User: The target is a bacterial DUF2283 domain-containing protein: MKSTRLTYDPEGDILYITFGQSTPATGYQLSDQILLRVNPQTQQAAGLMLSNFSIHLQENYDLPLPGLNEEPETKAHLLHILQTAPVNHFLQLTEDQQDVSARLRHPTLQEALVG
The starting design is an 84-residue minibinder: MERRMVVRLKRTYDVRERDSEEVEEIEREETFYFDLDEDEDEDAFYAVVFVAAELFPEQVEEVGEELGGIVESAELEITVEIED

This is the structural model for those sequences.
């Protein structure tokens, strides 16, 4: 059995994504609008918090991730988490020289919801 | 070796009526069935999750309008089981 929980705060336009069972996690503020939660025991993604979510659905633009540079000793690890499942189903990374940005990624639907 | 993905969507809304301090919890539940090829489970699951997330702000607004209240928070739990 696999589960994902979504919580939406309509006043703040914030989407919270929890992957699997709720677990204690370390929060990494990648930008003002993206927080990545990581399980400190497994070092796997535990969740995402996405601010201005409905705006990104409409305009979908790259957000710089300056938080990756504030903890240089963990940067490579955080990039790995962002580039692998489950996070890579939701965010697409783009490099511009030395800067990393993210945007919402459109999933591929084969016959799941359309039928 | 036919496999079926059973997707359960449980939506919970905390709704407060105008001029009230009382918050009501509203639950709505749906079940979907999809036939799977053996190697598509994860991609299909996360496609469902993303589409659900994409629709969620609009669905929250619609519930608020339908009930004439303010949705203070909403939760969607998506669970998937594979059946033989």
């Amino acid at each position: 059995m696999k589960s994902t929980r979504l919580t939406y705060d309509p006043e703040g336009d914030i989407l919270y994504i929890t992957f699997g069972q709720s677990t204690p996690a370390t929060g990494y503020q990648l930008s003002d609008q993206i927080l990545l939660r990581v399980n400190p025991q497994t070092q796997q993604a535990a969740g995402l918090m996405l601010s201005n979510f409905s705006i990104h659905l409409q305009e979908n633009y790259d957000l710089p991730l300056p938080g990756l540079n504030e903890e240089p000793e963990t940067k490579a690890h955080l990039l790995h988490i962002l580039q692998t499942a489950p996070v890579n189903h939701f965010l697409q990374l783009t490099e511009d020289q030395q800067d990393v940005s993210a945007r919402l990624r459109h999933p591929t639907l084969q016959e799941a919801l359309v039928g | 070796m036919e496999r079926r993905m059973v997707v359960r969507l449980k939506r919970t809304y905390d709704v407060r009526e105008r001029d009230s301090e009382e918050v009501e919890e509203i639950e709505r539940e749906e079940t979907f069935y999809f036939d799977l090829d053996e190697d598509e489970d994860e991609d299909a699951f996360y496609a469902v999750v993303f589409v659900a997330a994409e629709l969620f702000p609009e669905q929250v607004e619609e519930v608020g309008e339908e009930l004439g209240g303010i949705v203070e928070s909403a939760e969607l739990e998506i669970t998937v089981e594979i059946e033989d």
Where do they meet?

Model: The binder's third strand pairs with the target's strand from Lys2 to Tyr8. Its first helix lies across a largely nonpolar surface that includes the target's Leu6, Phe53, Leu57, Phe90 and Pro107. All structures and binding changes here come from computation, not measurement.

User: Tell me whether the E42L, E81W mutant gains or loses affinity.

Model: It loses a great deal of predicted affinity. The binder's Glu42 originally grazes the target's Lys2, Ala85 and His89, while Glu81 rests on the target's Met1. The mutant has no reliable pose, so neither replacement can be singled out.

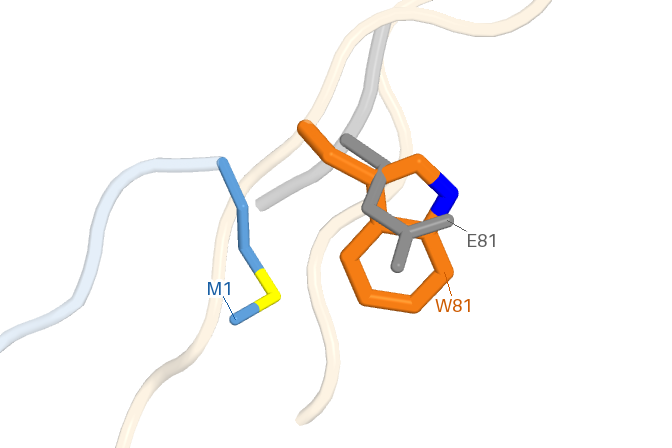
E81W beside the target's Met1, overlaid on the earlier pose, with the old side chain gray, the new one orange and target residues blue. Each close-up shows one of several predicted models, with close polar atoms joined by dashes; only those that persist from model to model count as bonds in the text.

User: Does Y46S with A53Y give the target a stronger partner?

Model: No, a weaker one is predicted. Serine gives up the binder Tyr46's packing against the target's Pro86, His89 and Phe90. The new Tyr53 reaches the target's Leu6, Phe90 and His106, but the pose shifts and the binder's Phe45 leaves the target's strand. Lost aromatic packing, crowding or both may be responsible.

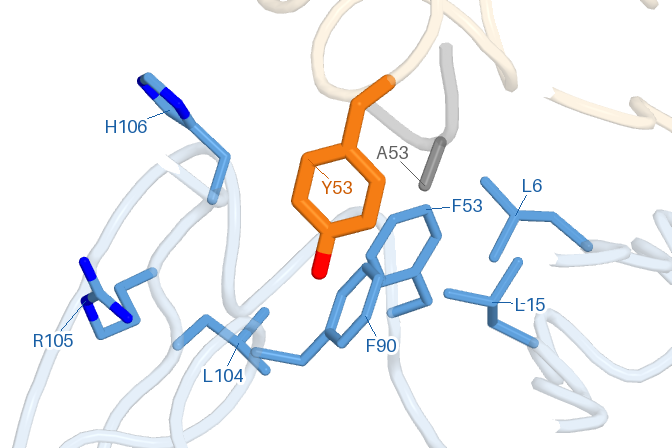
A53Y among the target's Leu6, Leu15, Phe53, Phe90 and His106.

User: Determine whether binding rises after E75D and I78R.

Model: No, predicted binding falls sharply, with no dependable pose. In the working design, Glu75 forms a salt bridge with the target's Arg5, and Ile78 shares a backbone hydrogen bond with the target's Thr4. Aspartate may be too short for the bridge, or arginine may suit the strand pairing poorly.

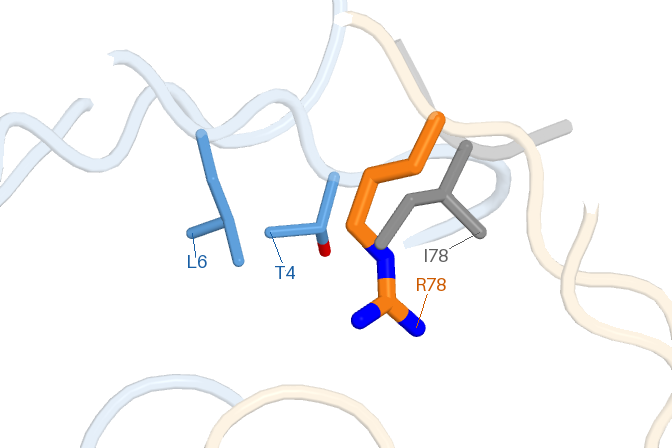
I78R near the target's Thr4 and Leu6.

User: Could V48F with V49A boost binding?

Model: No, it likely reduces binding in the model. The binder's Val48 only brushes the target's Leu109, and phenylalanine finds no lasting contact. Its Val49 sits against the target's Thr4 and Phe90, whereas alanine merely skims Leu6 and Phe90, probably leaving that space underfilled.

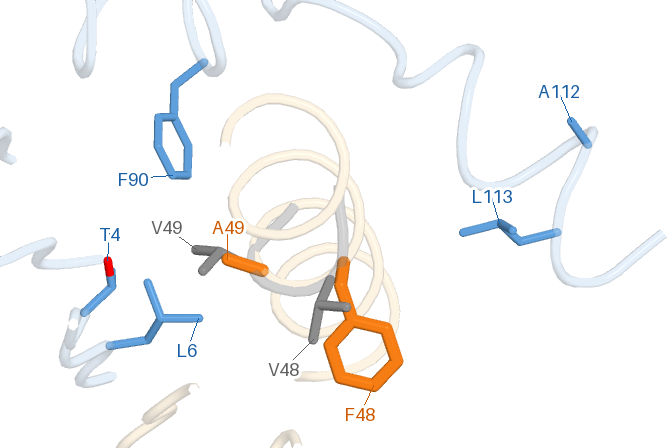
V48F and V49A with the target's Thr4, Leu6, Phe90 and Leu113.

User: Is E75W with L76F an upgrade over the working design?

Model: No, it's a major predicted downgrade, without a trustworthy pose. Tryptophan cannot reproduce the salt bridge to the target's Arg5. The binder's Leu76 both hydrogen-bonds through its backbone and packs with the target's Leu6, where phenylalanine may be too bulky.

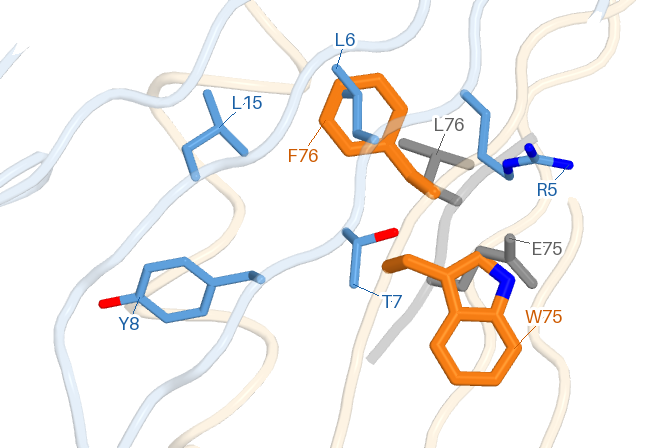
E75W and L76F overlaid on the earlier pose, by the target's Arg5, Leu6 and Tyr8.

User: Is E54L bad news for binding?

Model: No, the prediction is neutral news, so the starting sequence remains the working design. Glutamate and leucine at binder position 54 both lean on the target's Leu57, suggesting that this contact needs no charge and gains little from extra hydrophobicity.

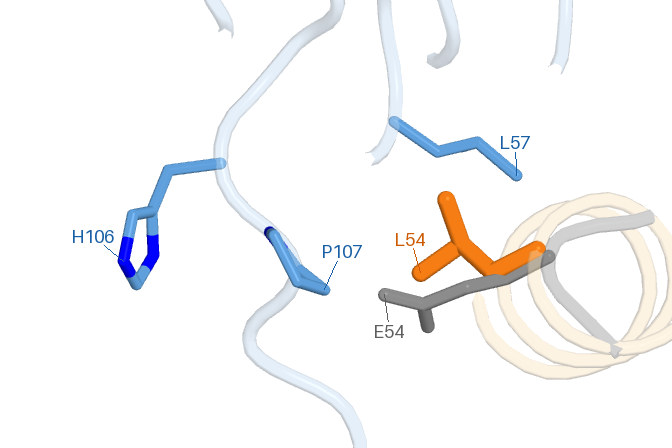
E54L near the target's Leu57, His106 and Pro107.

User: Does the E40L, V80A mutant gain or lose affinity?

Model: It gains predicted affinity and becomes the working design. The binder's loop residue Glu40 has no stable contact, but leucine there packs against the target's Lys2. Ala80 keeps valine's backbone hydrogen bond to that lysine, and the binder's Val49 picks up the target's Leu6. Either replacement could account for the gain.

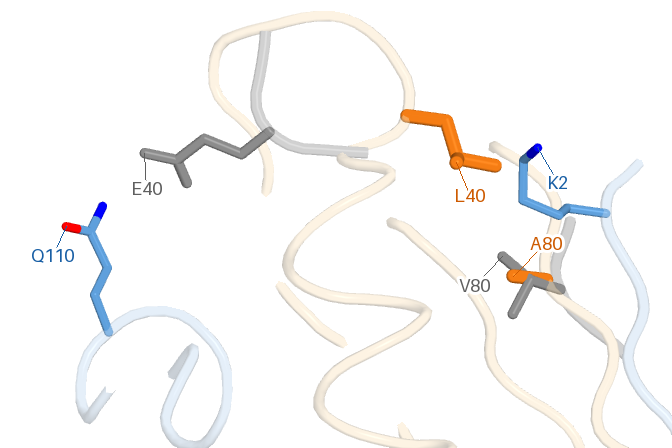
E40L and V80A with the target's Lys2 and Gln110.

User: Do V51A and A80Q make a stronger partner?

Model: No, a weaker one, by prediction. Neither valine nor alanine at binder position 51 holds a steady contact here. The new Gln80 keeps the backbone bond and adds packing on the target's Lys2, but that lysine's salt bridge with the binder's Glu42 disappears. The longer side chain may get in its way.

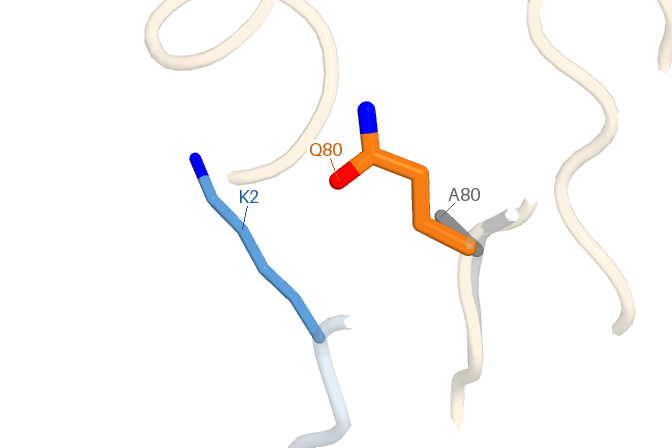
A80Q beside the target's Lys2.

User: Does binding rise after E54W and P57F?

Model: No, computed binding drops steeply. Tryptophan keeps glutamate's contact with the target's Leu57. The binder's Pro57 nestles among the target's Tyr8, Phe53, Ser54 and Leu57, whereas phenylalanine trades the last two for Leu6 and Leu15. The binder's Val49 and Phe56 both lose the target's Leu6, so the added bulk plausibly displaces existing packing.

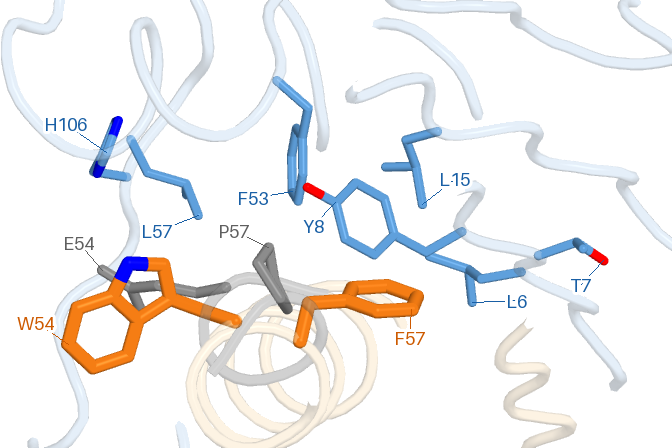
E54W and P57F with the target's Leu6, Tyr8, Leu15, Phe53 and Leu57.

User: Could E54Q with E81D strengthen binding?

Model: No, predicted binding stays about level, and neither is kept. The binder's Gln54 touches the target's Leu57 as glutamate does, and Asp81 sits somewhat more firmly on the target's Met1. These conservative replacements appear to change little.

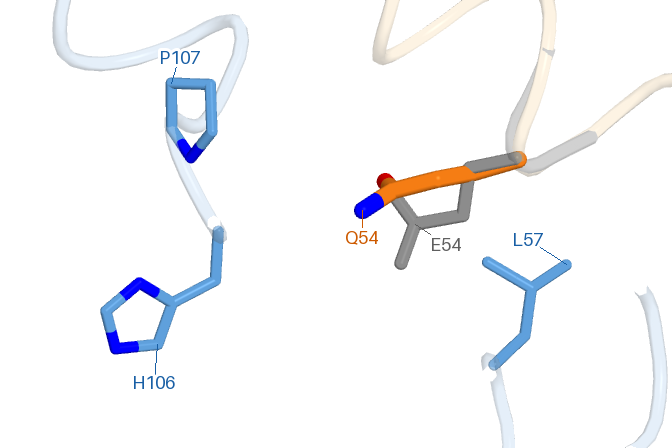
E54Q near the target's Leu57, His106 and Pro107.

User: Is A52P with E75V an upgrade?

Model: No, it's a severe downgrade in the model, and the binder docks differently. Proline loses the binder Ala52's faint contact with the target's Leu6 and may distort the helix. Valine gives up the salt bridge with the target's Arg5 and only grazes Tyr8 and Thr7.

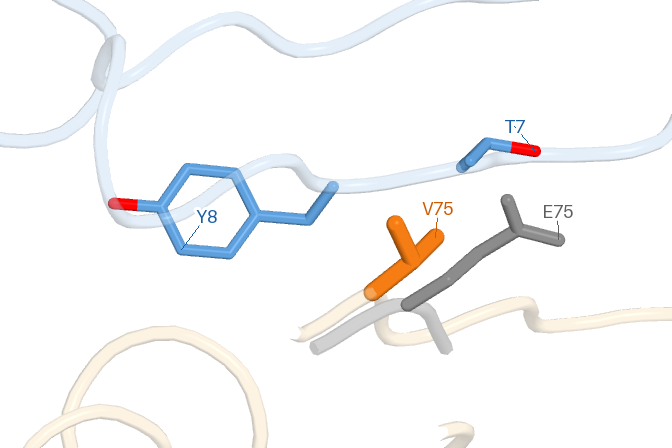
E75V by the target's Thr7 and Tyr8, with the old binder overlaid on the new pose.

User: Does L40D spell trouble for binding?

Model: No, it's good news: predicted binding rises, and this becomes the working design. Aspartate loses leucine's packing on the target's Lys2 and makes no steady contact. The binder's Ile78 takes over from Val49 on the target's Leu6, and its Glu42 loses the salt bridge. These contacts don't explain the gain.

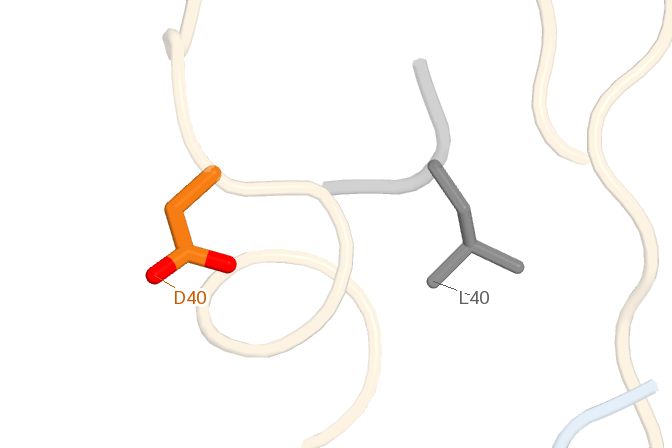
L40D, with the old binder overlaid on the new pose and no target residue close enough to draw.

User: Tell me whether F50I with L76P gains or loses affinity.

Model: It loses heavily in predicted affinity, and no credible pose emerges. The binder's Phe50 spans the target's Phe90, Arg105, His106 and Pro107. Proline at binder position 76 has no backbone NH and fits strands poorly, so it could break the pairing with the target's Leu6, though the two effects aren't separated.

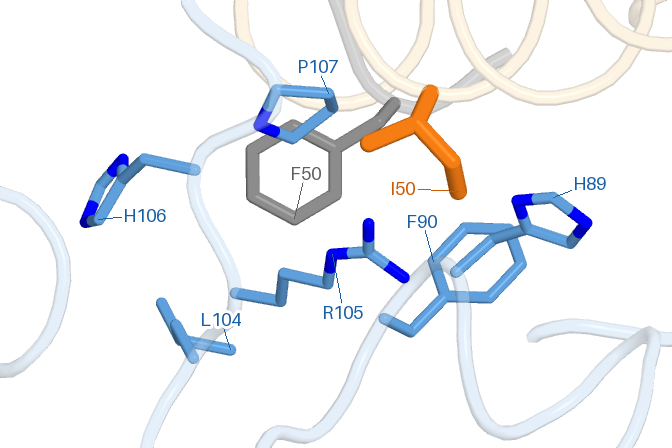
F50I overlaid on the earlier pose, near the target's Phe90, Arg105, His106 and Pro107.

User: Does F45H give the target a stronger partner?

Model: No, a far weaker one is expected. The binder's Phe45 lies across the target's Lys2, Ser3 and Thr4. Histidine still packs on Lys2 and hydrogen-bonds to Thr4, but that bond apparently cannot make up for a larger, nonpolar ring covering the strand.

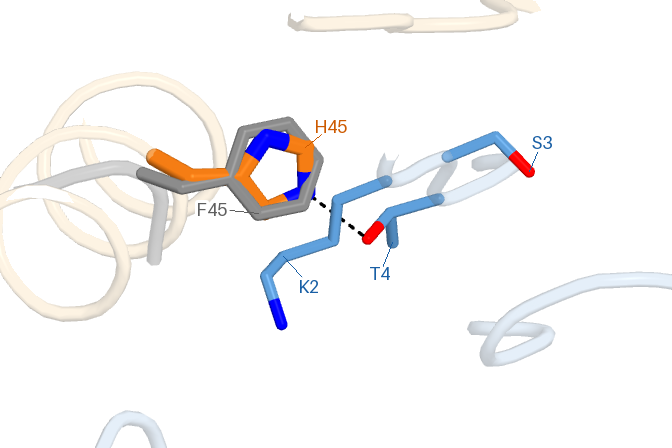
F45H against the target's Lys2, Ser3 and Thr4.

User: Determine whether binding rises after F50A and S73R.

Model: Yes, predicted binding rises, and both enter the working design. Alanine keeps the target's Phe90 and Pro107 while releasing Arg105 and His106, and the binder's Glu54 now hydrogen-bonds to that histidine. Arginine packs on the target's Thr7, where serine only brushes Tyr8 and Pro10. Relieved crowding, the arginine's reach or both could be helping.

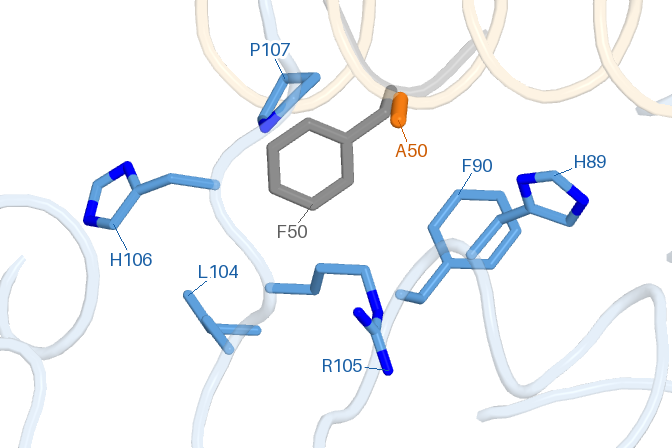
F50A with the target's Phe90, Arg105, His106 and Pro107.

User: Could F45H with I78V boost binding?

Model: No, it likely reduces binding greatly in the model. Histidine touches the target's Lys2 and Ser3 and again swaps packing on Thr4 for a hydrogen bond. Valine preserves isoleucine's backbone bond to that threonine. Since F45H alone brings a large predicted loss, it is the probable cause.

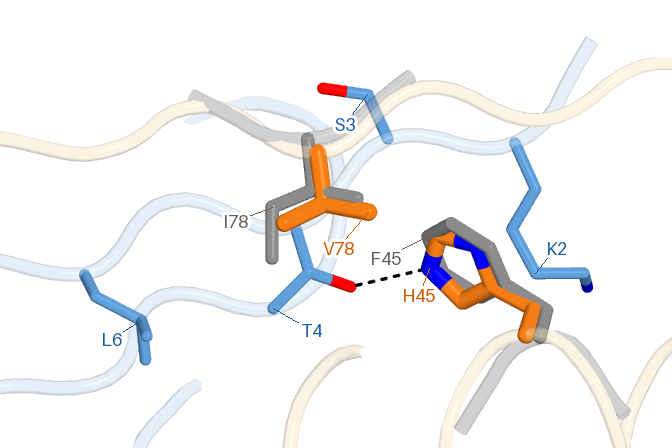
F45H and I78V with the target's Lys2, Ser3, Thr4 and Leu6.

User: Which design comes out best?

Model: The one carrying E40D, F50A, S73R and V80A relative to the start. It has a confidently modelled interface and far better predicted binding.
Its sequence is: MERRMVVRLKRTYDVRERDSEEVEEIEREETFYFDLDEDDDEDAFYAVVAVAAELFPEQVEEVGEELGGIVERAELEITAEIED

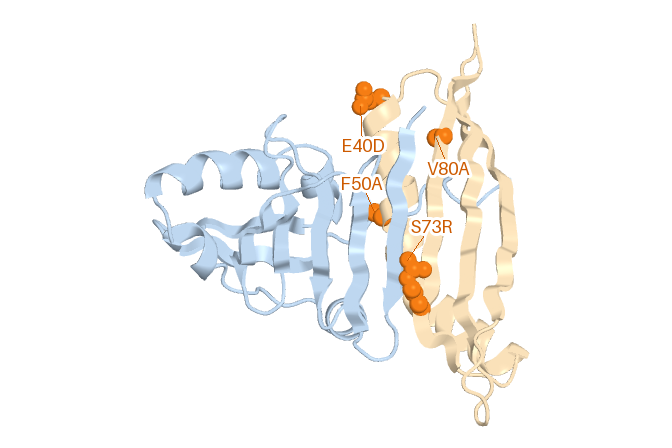
The final complex, with the target pale blue, the binder pale orange and side chains that differ from the start as orange spheres.

User: What does this target want from a binder?

Model: The predictions favor an intact strand pairing, with binder positions 74, 76, 78 and 80 hydrogen-bonded to the backbone of the target's Tyr8, Leu6, Thr4 and Lys2. Along that binder strand, they favor Glu75 opposite the target's Arg5, aliphatic side chains at 76 and 78, and a small one at 80.

On the binder's helix, the clearest preference is for nonpolar Phe45 over the target's strand. Aromatic Tyr46 and branched Val49 against the target's Phe90, and compact Pro57 against its Tyr8 and Phe53, also look worth keeping, though that evidence comes from paired replacements. Binder position 54 tolerates leucine or glutamine, Ala50 and Arg73 are favored together, and the loop prefers Asp40 to leucine for reasons that remain unclear.

The predictions argue against histidine at binder position 45 and, less directly, against new prolines within the helix or strand, large rings at 53 or 57, and giving up the salt bridge to the target's Arg5.